# Nanobody design against a Halovivax small heat shock protein

The starting design is a 126-residue nanobody that sits against a small heat shock protein, a molecular chaperone from Halovivax. All structures and binding effects here come from computation, not measurement.

Target: MAGIRDALRELPSDVFYDLLADEDAYLLVVDLPGVSATTLDVTVDAGALHVDATRELTHPDDFEYVEENRPDRRELTISLPDDADGDAVETDIDRGVLEVTIPKLDATAIDVVDEDGAT

Starting design: EVQLLESGGGLVQAGDSLRLSCAASGRTSSIKTMGWFRQAPGKEREFVAAIRLKIGRTYYADSVKGRFTISRDNAKNTVYLQMNSLKPEDTAIYYCAAVVDKIVLNVDKAYLWDYWGQGTQVTVSS

The two are predicted to dock like this:
Amino acid sequence: MAGIRDALRELPSDVFYDLLADEDAYLLVVDLPGVSATTLDVTVDAGALHVDATRELTHPDDFEYVEENRPDRRELTISLPDDADGDAVETDIDRGVLEVTIPKLDATAIDVVDEDGAT
Amino acid sequence: EVQLLESGGGLVQAGDSLRLSCAASGRTSSIKTMGWFRQAPGKEREFVAAIRLKIGRTYYADSVKGRFTISRDNAKNTVYLQMNSLKPEDTAIYYCAAVVDKIVLNVDKAYLWDYWGQGTQVTVSS
Repeated sequence: MAGIRDALRELPSDVFYDLLADEDAYLLVVDLPGVSATTLDVTVDAGALHVDATRELTHPDDFEYVEENRPDRRELTISLPDDADGDAVETDIDRGVLEVTIPKLDATAIDVVDEDGAT
Repeated sequence: EVQLLESGGGLVQAGDSLRLSCAASGRTSSIKTMGWFRQAPGKEREFVAAIRLKIGRTYYADSVKGRFTISRDNAKNTVYLQMNSLKPEDTAIYYCAAVVDKIVLNVDKAYLWDYWGQGTQVTVSS
């Protein structure tokens, strides 16, 4: 838990999220306005969740920017909790809301090196 | 290094079935996901199906759902694509692919896949 909470606190102040948990999994919810499945890359590598999200740029042709304050792209790296099963992570994005389901490892699986060792 | 070898392609009639195999060799313990893409002449390579090897979760392109089934034999480092009710639109070179060391959640994006086989031709006559 501590690692992921620390990583989430270091996100930019305009990245809004919730972190939920039950006994089997964590659920991370992240607001990514204007991002869709086609403009989102999510991977899990070395105990970290990597999110590369690009906002779809739409505005009427007749308008020109006077102020442009919304970032086009976000690259987020979020350390997973030590008890996370990174191989079982799933994501869904709908209407700019990314949901990341992070199953927990069985406590036995965390503590077990290959018990036979023969191979 | 991972090597992927497809087999099972051929010429069939519309409505027939065909089973593709992809055998992995080399650093196979690092493989997290295996899957199939296909490429018809003049088109970009498109996603067909994938399976996450540890948990068995499967993914399918909408165009093949209900007709194609991906499965695995982890002991043989092999995945299979059972293709039923084949249509002329399924004609393509089918490529086996693998993701190593990481989990990619948006499996349909070809540029996120690390290793590719040489492909096997599937031709479906009407």

Numbering runs sequentially along each chain. The binder's CDR3 lies along a target strand, with Ile103 and Leu105 pairing backbone to backbone with target Val44 and Val42. Binder Asn106, Lys109 and Tyr111 gather around target Asp41. Nearby, binder Lys32 (CDR1), Lys54 and Arg57 (both CDR2) form salt bridges to an acidic patch made of target Asp85, Asp87 and Glu90.

## 1. Leu105→Arg

Relative to the starting design, Leu105→Arg greatly weakens the predicted association. The binder's leucine rests on target Val42, Thr43, Glu90 and Thr91, whereas the arginine variant cannot be placed reliably. A long, charged side chain probably fits poorly between these strands.

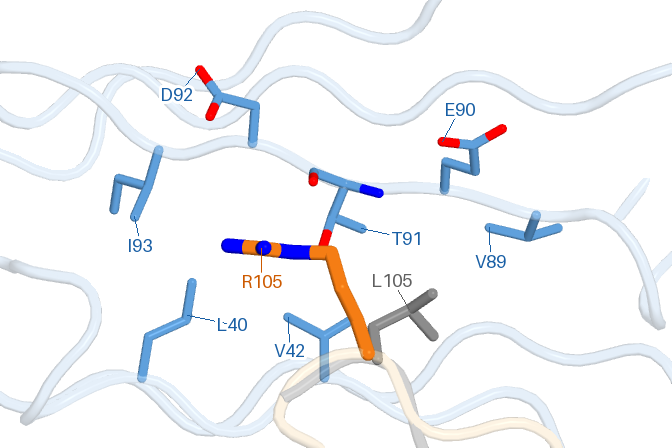
Leu105→Arg overlaid on the earlier pose near target Val42, Glu90 and Thr91, with the old side chain gray, the new one orange and target residues blue. Here and below, any dashes link polar atoms that lie close in one sampled model; the description keeps to bonds found in a majority of the models.

## 2. Arg52→Tyr/Ile103→Gly

Checked in silico, Arg52→Tyr/Ile103→Gly looks like a major downgrade. Binder Arg52 hydrogen-bonds to the backbone of target Asp87 and Val89, and Ile103 leans on target Asp87. The variant has no dependable pose. Losing arginine's hydrogen-bond donors or loosening the strand with glycine could each be responsible.

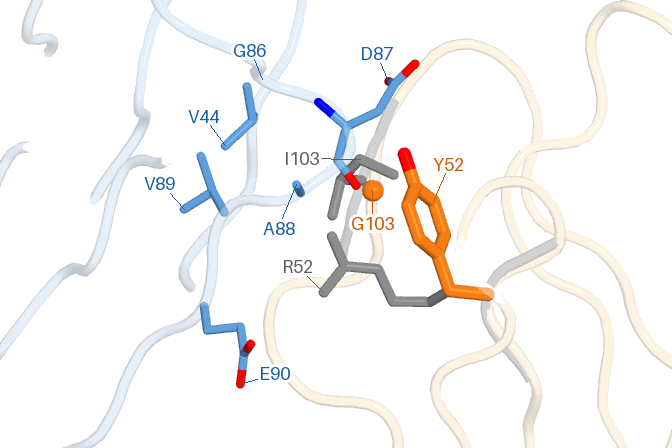
Arg52→Tyr/Ile103→Gly overlaid on the earlier pose near target Val44, Asp87 and Val89.

## 3. Lys102→Ile

What Lys102→Ile produces is much weaker predicted binding. The CDR3 lysine lies against target Asp45, and with isoleucine no convincing complex emerges. A branched, nonpolar group may be a poor neighbor for that carboxylate.

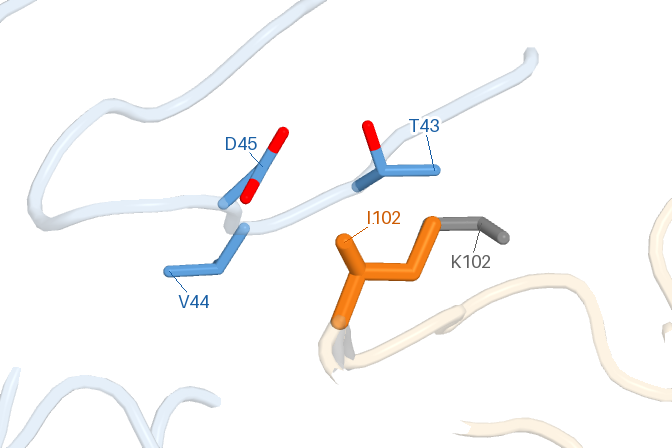
Lys102→Ile beside target Thr43, Val44 and Asp45.

## 4. Leu105→Ala

In the Leu105→Ala variant, the modelled interaction is essentially preserved. Alanine keeps the backbone bond and packing with target Val42 but gives up Thr43, Glu90 and Thr91, while binder Ile103 gains contact with target Val44. The position apparently needs little bulk, though it does not accept arginine. Leucine stays.

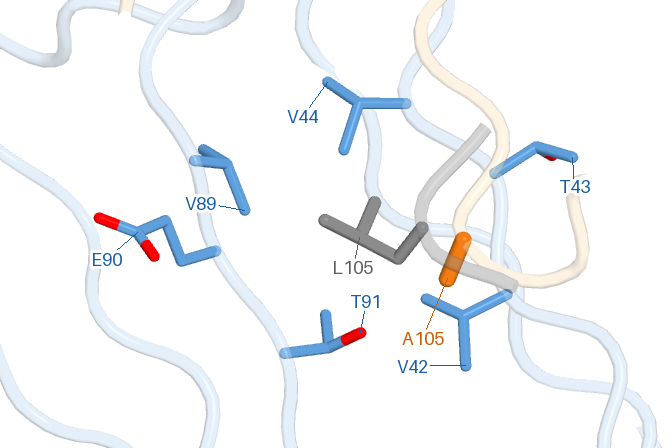
Leu105→Ala near target Val42, Thr43, Glu90 and Thr91.

## 5. Asn106→Lys

With Asn106→Lys, the binder's predicted hold loosens. The CDR3 asparagine hydrogen-bonds to target Asp41 and the backbone of Leu40 and Val42. Lysine reaches the backbone of target Ala37 and Thr38 instead, and binder Lys109 and Tyr111 lose their polar bonds to Asp41. That disruption may explain the decline.

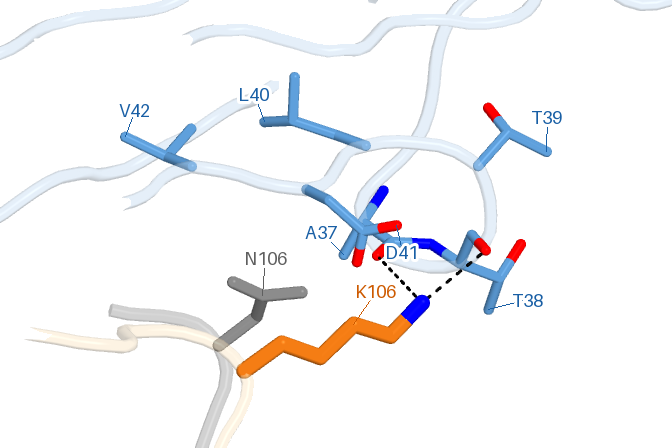
Asn106→Lys beside target Ala37, Thr38 and Asp41.

## 6. Lys54→Arg

Relative to the starting design, Lys54→Arg strengthens the predicted association. Both side chains form salt bridges with target Asp85 and Asp87, so the contacts do not explain the gain, although arginine's broad charged group can suit neighboring carboxylates. This becomes the best design so far.

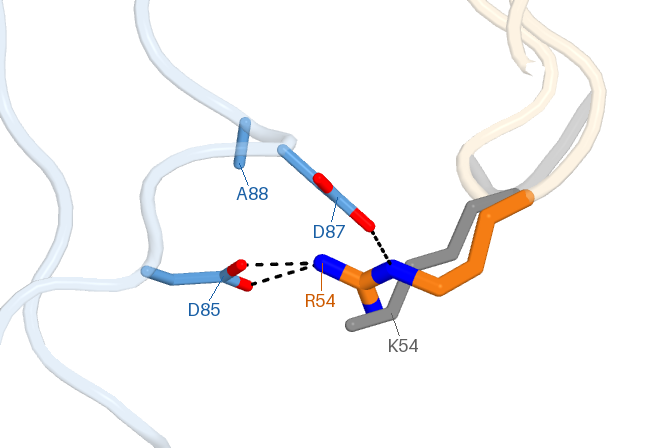
Lys54→Arg beside target Asp85 and Asp87.

## 7. Ile55→Val/Lys102→Arg

Checked in silico, Ile55→Val/Lys102→Arg looks like an upgrade. Binder residue 55 shifts from target Ala88 to Asp87, while Arg102 lies against target Asp45 as lysine did. Binder Tyr59 gains packing and a hydrogen bond with target Glu90, and Leu105 reaches target Val89. Neither change can be credited alone, and both carry forward.

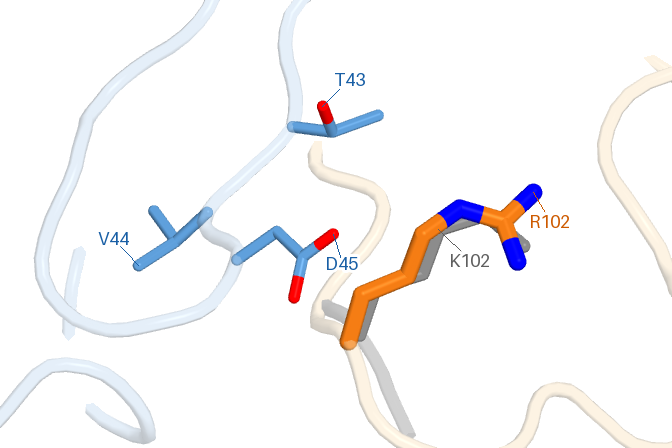
Lys102→Arg beside target Thr43, Val44 and Asp45.

## 8. Asp101→Lys/Arg102→Gly

What Asp101→Lys/Arg102→Gly produces is far weaker computed binding. Binder Asp101 only grazes target Asp45, and lysine there makes no lasting contact. Gly102 merely brushes target Val44 and Asp45. The changes are not separated, but together with the isoleucine result they suggest that position 102 wants a long, basic side chain.

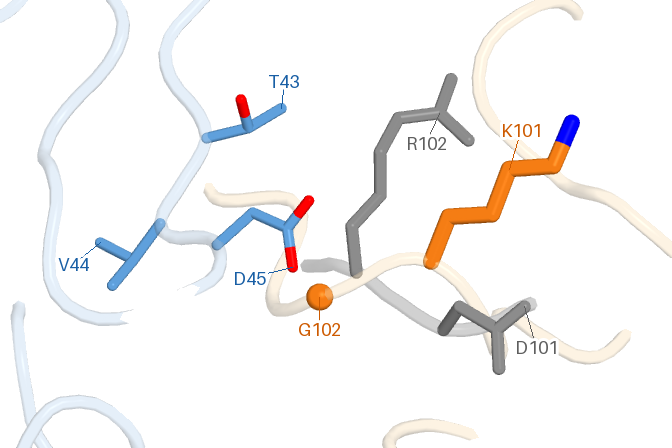
Asp101→Lys/Arg102→Gly near target Val44 and Asp45.

## 9. Leu112→Phe

In the Leu112→Phe variant, the predicted interaction stays about the same. The CDR3 leucine rests on target Asp41, and the larger ring also reaches Thr43. Covering more of this polar surface seems to add little, so leucine remains.

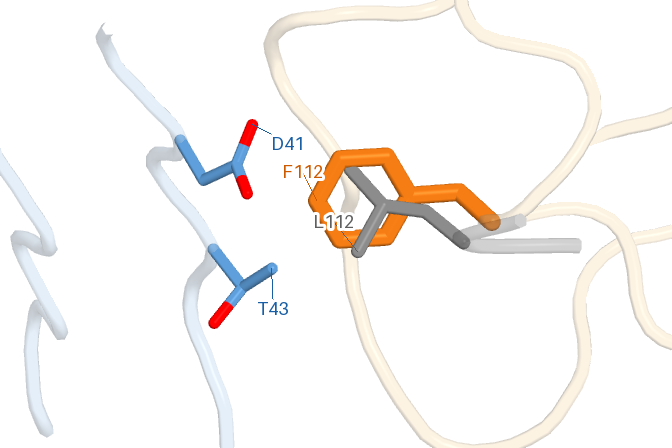
Leu112→Phe beside target Asp41 and Thr43.

## 10. Asn106→Phe

With Asn106→Phe, the binder's modelled hold tightens. The ring trades asparagine's hydrogen bonds for packing against target Ala37, Leu40, Val42, Thr91 and Ile93. Burying this largely nonpolar surface between the strands probably outweighs the lost bonds. Binder Lys109 and Tyr111 also stay bonded to target Asp41, as they did not with lysine. Phe106 joins the best design so far.

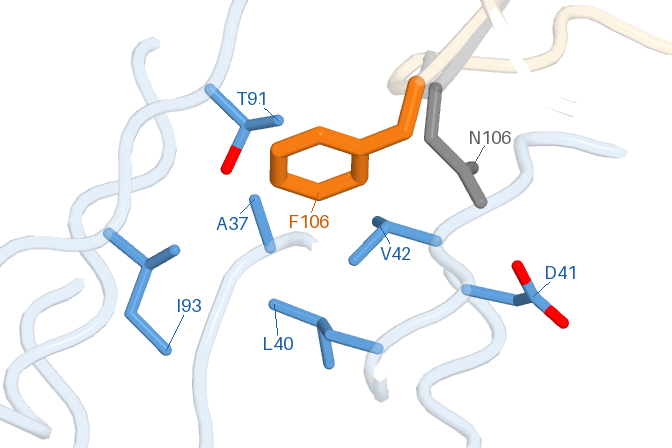
Asn106→Phe among target Ala37, Leu40, Val42, Thr91 and Ile93.

## 11. Arg57→Gly/Ile103→Pro

Relative to the best design so far, Arg57→Gly/Ile103→Pro sharply weakens the predicted association, leaving no credible pose. Glycine cannot keep Arg57's salt bridge with target Glu90. Proline lacks an amide hydrogen and may break the backbone pairing with target Val44. Either could be enough.

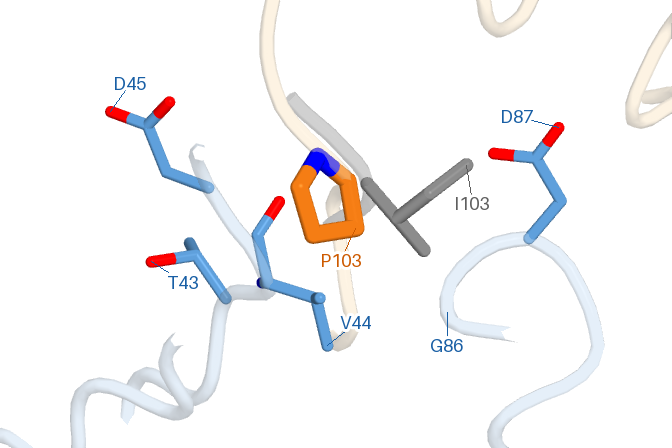
Ile103→Pro overlaid on the earlier pose near target Val44 and Asp87.

## 12. Phe106→Tyr

Checked in silico, Phe106→Tyr looks like a wash. Tyrosine keeps most of the ring's packing and adds a hydrogen bond to target Thr91, but loses Ile93. Binder Leu105 also slips off target Thr43 and Val89. The aromatic ring appears to matter more than the hydroxyl, and phenylalanine is kept.

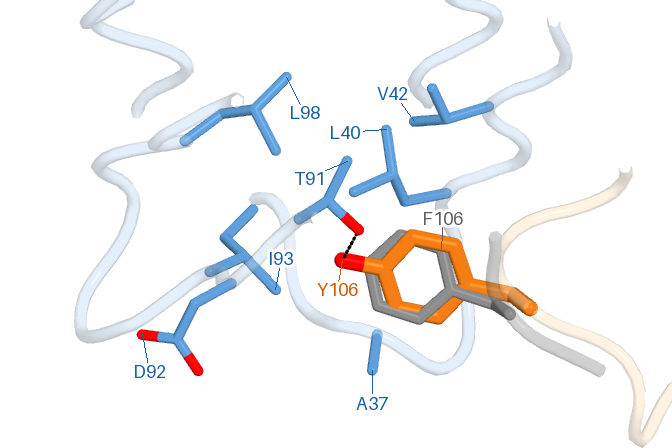
Phe106→Tyr among target Leu40, Val42, Thr91 and Ile93.

## 13. Arg54→Lys

What Arg54→Lys produces is roughly unaltered predicted binding. Lysine keeps the salt bridge to target Asp87 but not the one to Asp85. Since this reverses an earlier gain without a clear cost, arginine's advantage may be small or depend on the surrounding residues. Arg54 stays.

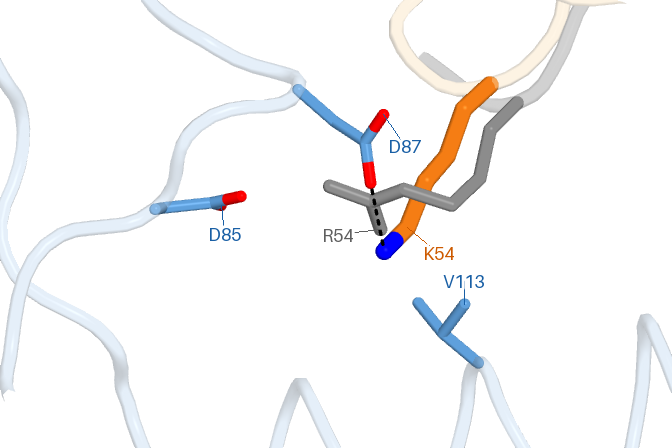
Arg54→Lys beside target Asp85 and Asp87.

## 14. Ile103→Leu/Phe106→Asp

In the Ile103→Leu/Phe106→Asp variant, the predicted interaction is severely weakened, and its placement is uncertain. Aspartate would put a negative charge on the nonpolar surface the ring covered, close to target Asp41. That is a plausible cause, but leucine, which favors strands less than isoleucine does, may contribute.

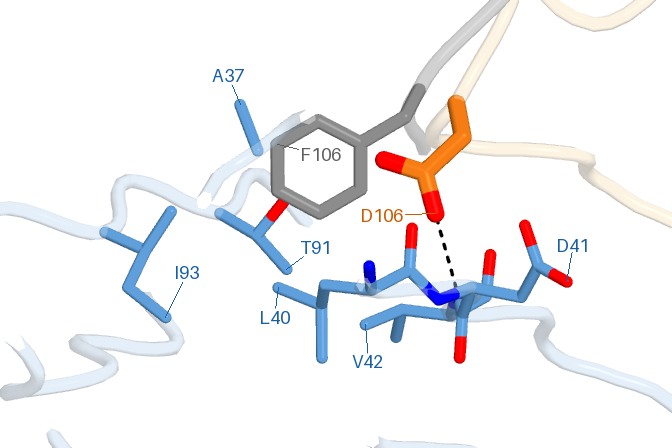
Phe106→Asp near target Leu40, Asp41, Val42 and Ile93.

## 15. Asp101→Phe

With Asp101→Phe, the binder's computed hold is about unchanged. Both side chains only skim target Asp45, which suggests that this CDR3 position lies at the margin of the interface. Aspartate is retained.

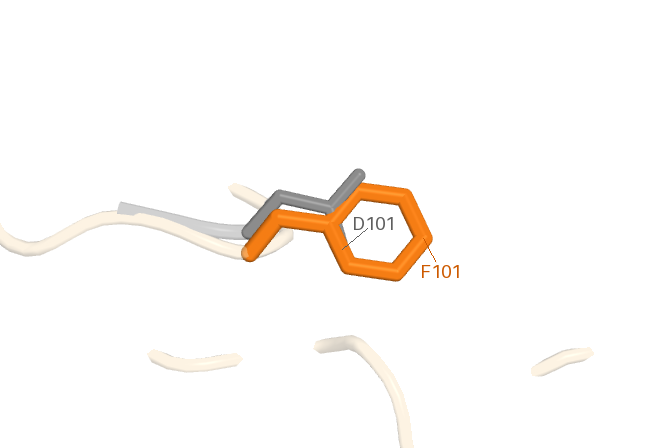
Asp101→Phe, with no target residue close enough to be drawn.

## 16. Tyr59→Pro

Relative to the best design so far, Tyr59→Pro scarcely alters the predicted association. The CDR2 tyrosine hydrogen-bonds to target Glu90, while proline makes no persistent contact. The bond seems dispensable, perhaps because binder Arg52 and Arg57 also engage Glu90. The change is not adopted.

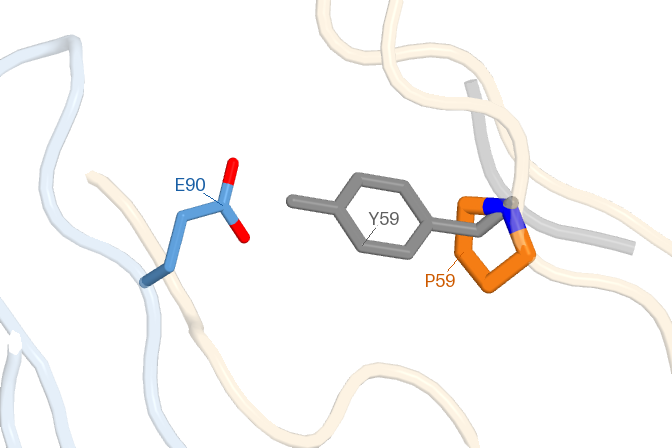
Tyr59→Pro near target Glu90.

## The final design and what the target wants

The best design overall comes from design 10 and carries Lys54→Arg/Ile55→Val/Lys102→Arg/Asn106→Phe. It is predicted to bind far better than the start, with a confidently modelled interface.

Final design: EVQLLESGGGLVQAGDSLRLSCAASGRTSSIKTMGWFRQAPGKEREFVAAIRLRVGRTYYADSVKGRFTISRDNAKNTVYLQMNSLKPEDTAIYYCAAVVDRIVLFVDKAYLWDYWGQGTQVTVSS

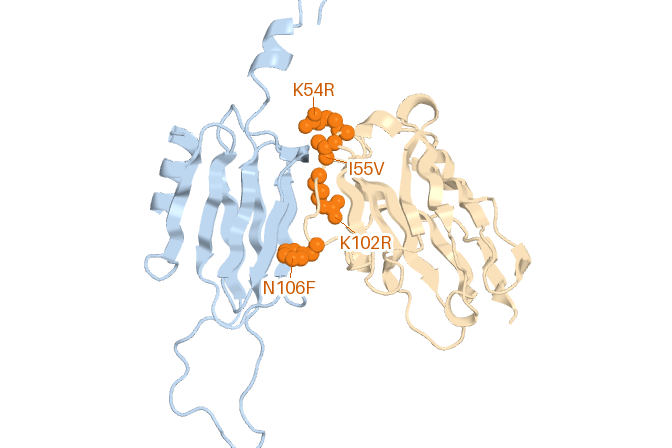
The final complex, with the target pale blue, the binder pale orange and side chains that differ from the start as orange spheres.

The predictions favor a CDR3 that pairs with target Val42 and Val44 through binder positions 105 and 103. Position 105 takes leucine or alanine, and 106 does best with an aromatic ring against target Leu40, Val42 and their neighbors. Isoleucine is the safest choice at 103, although its replacements come only alongside other changes.

Around this core, the models favor basic binder residues facing the target's acids: lysine or arginine at 102 beside Asp45 and at 54 beside Asp87. The best design also keeps Lys32, Arg52 and Arg57 at the acidic patch, and Lys109 and Tyr111 on target Asp41, though none is tested alone. Binder positions 59, 101 and 112 appear more forgiving.

Despite the target's acidity, the predictions argue against arginine at binder position 105 and lysine at 106. They also disfavor isoleucine at 102 and, on the weaker evidence of paired changes, glycine at 102, glycine or proline at 103, and aspartate at 106.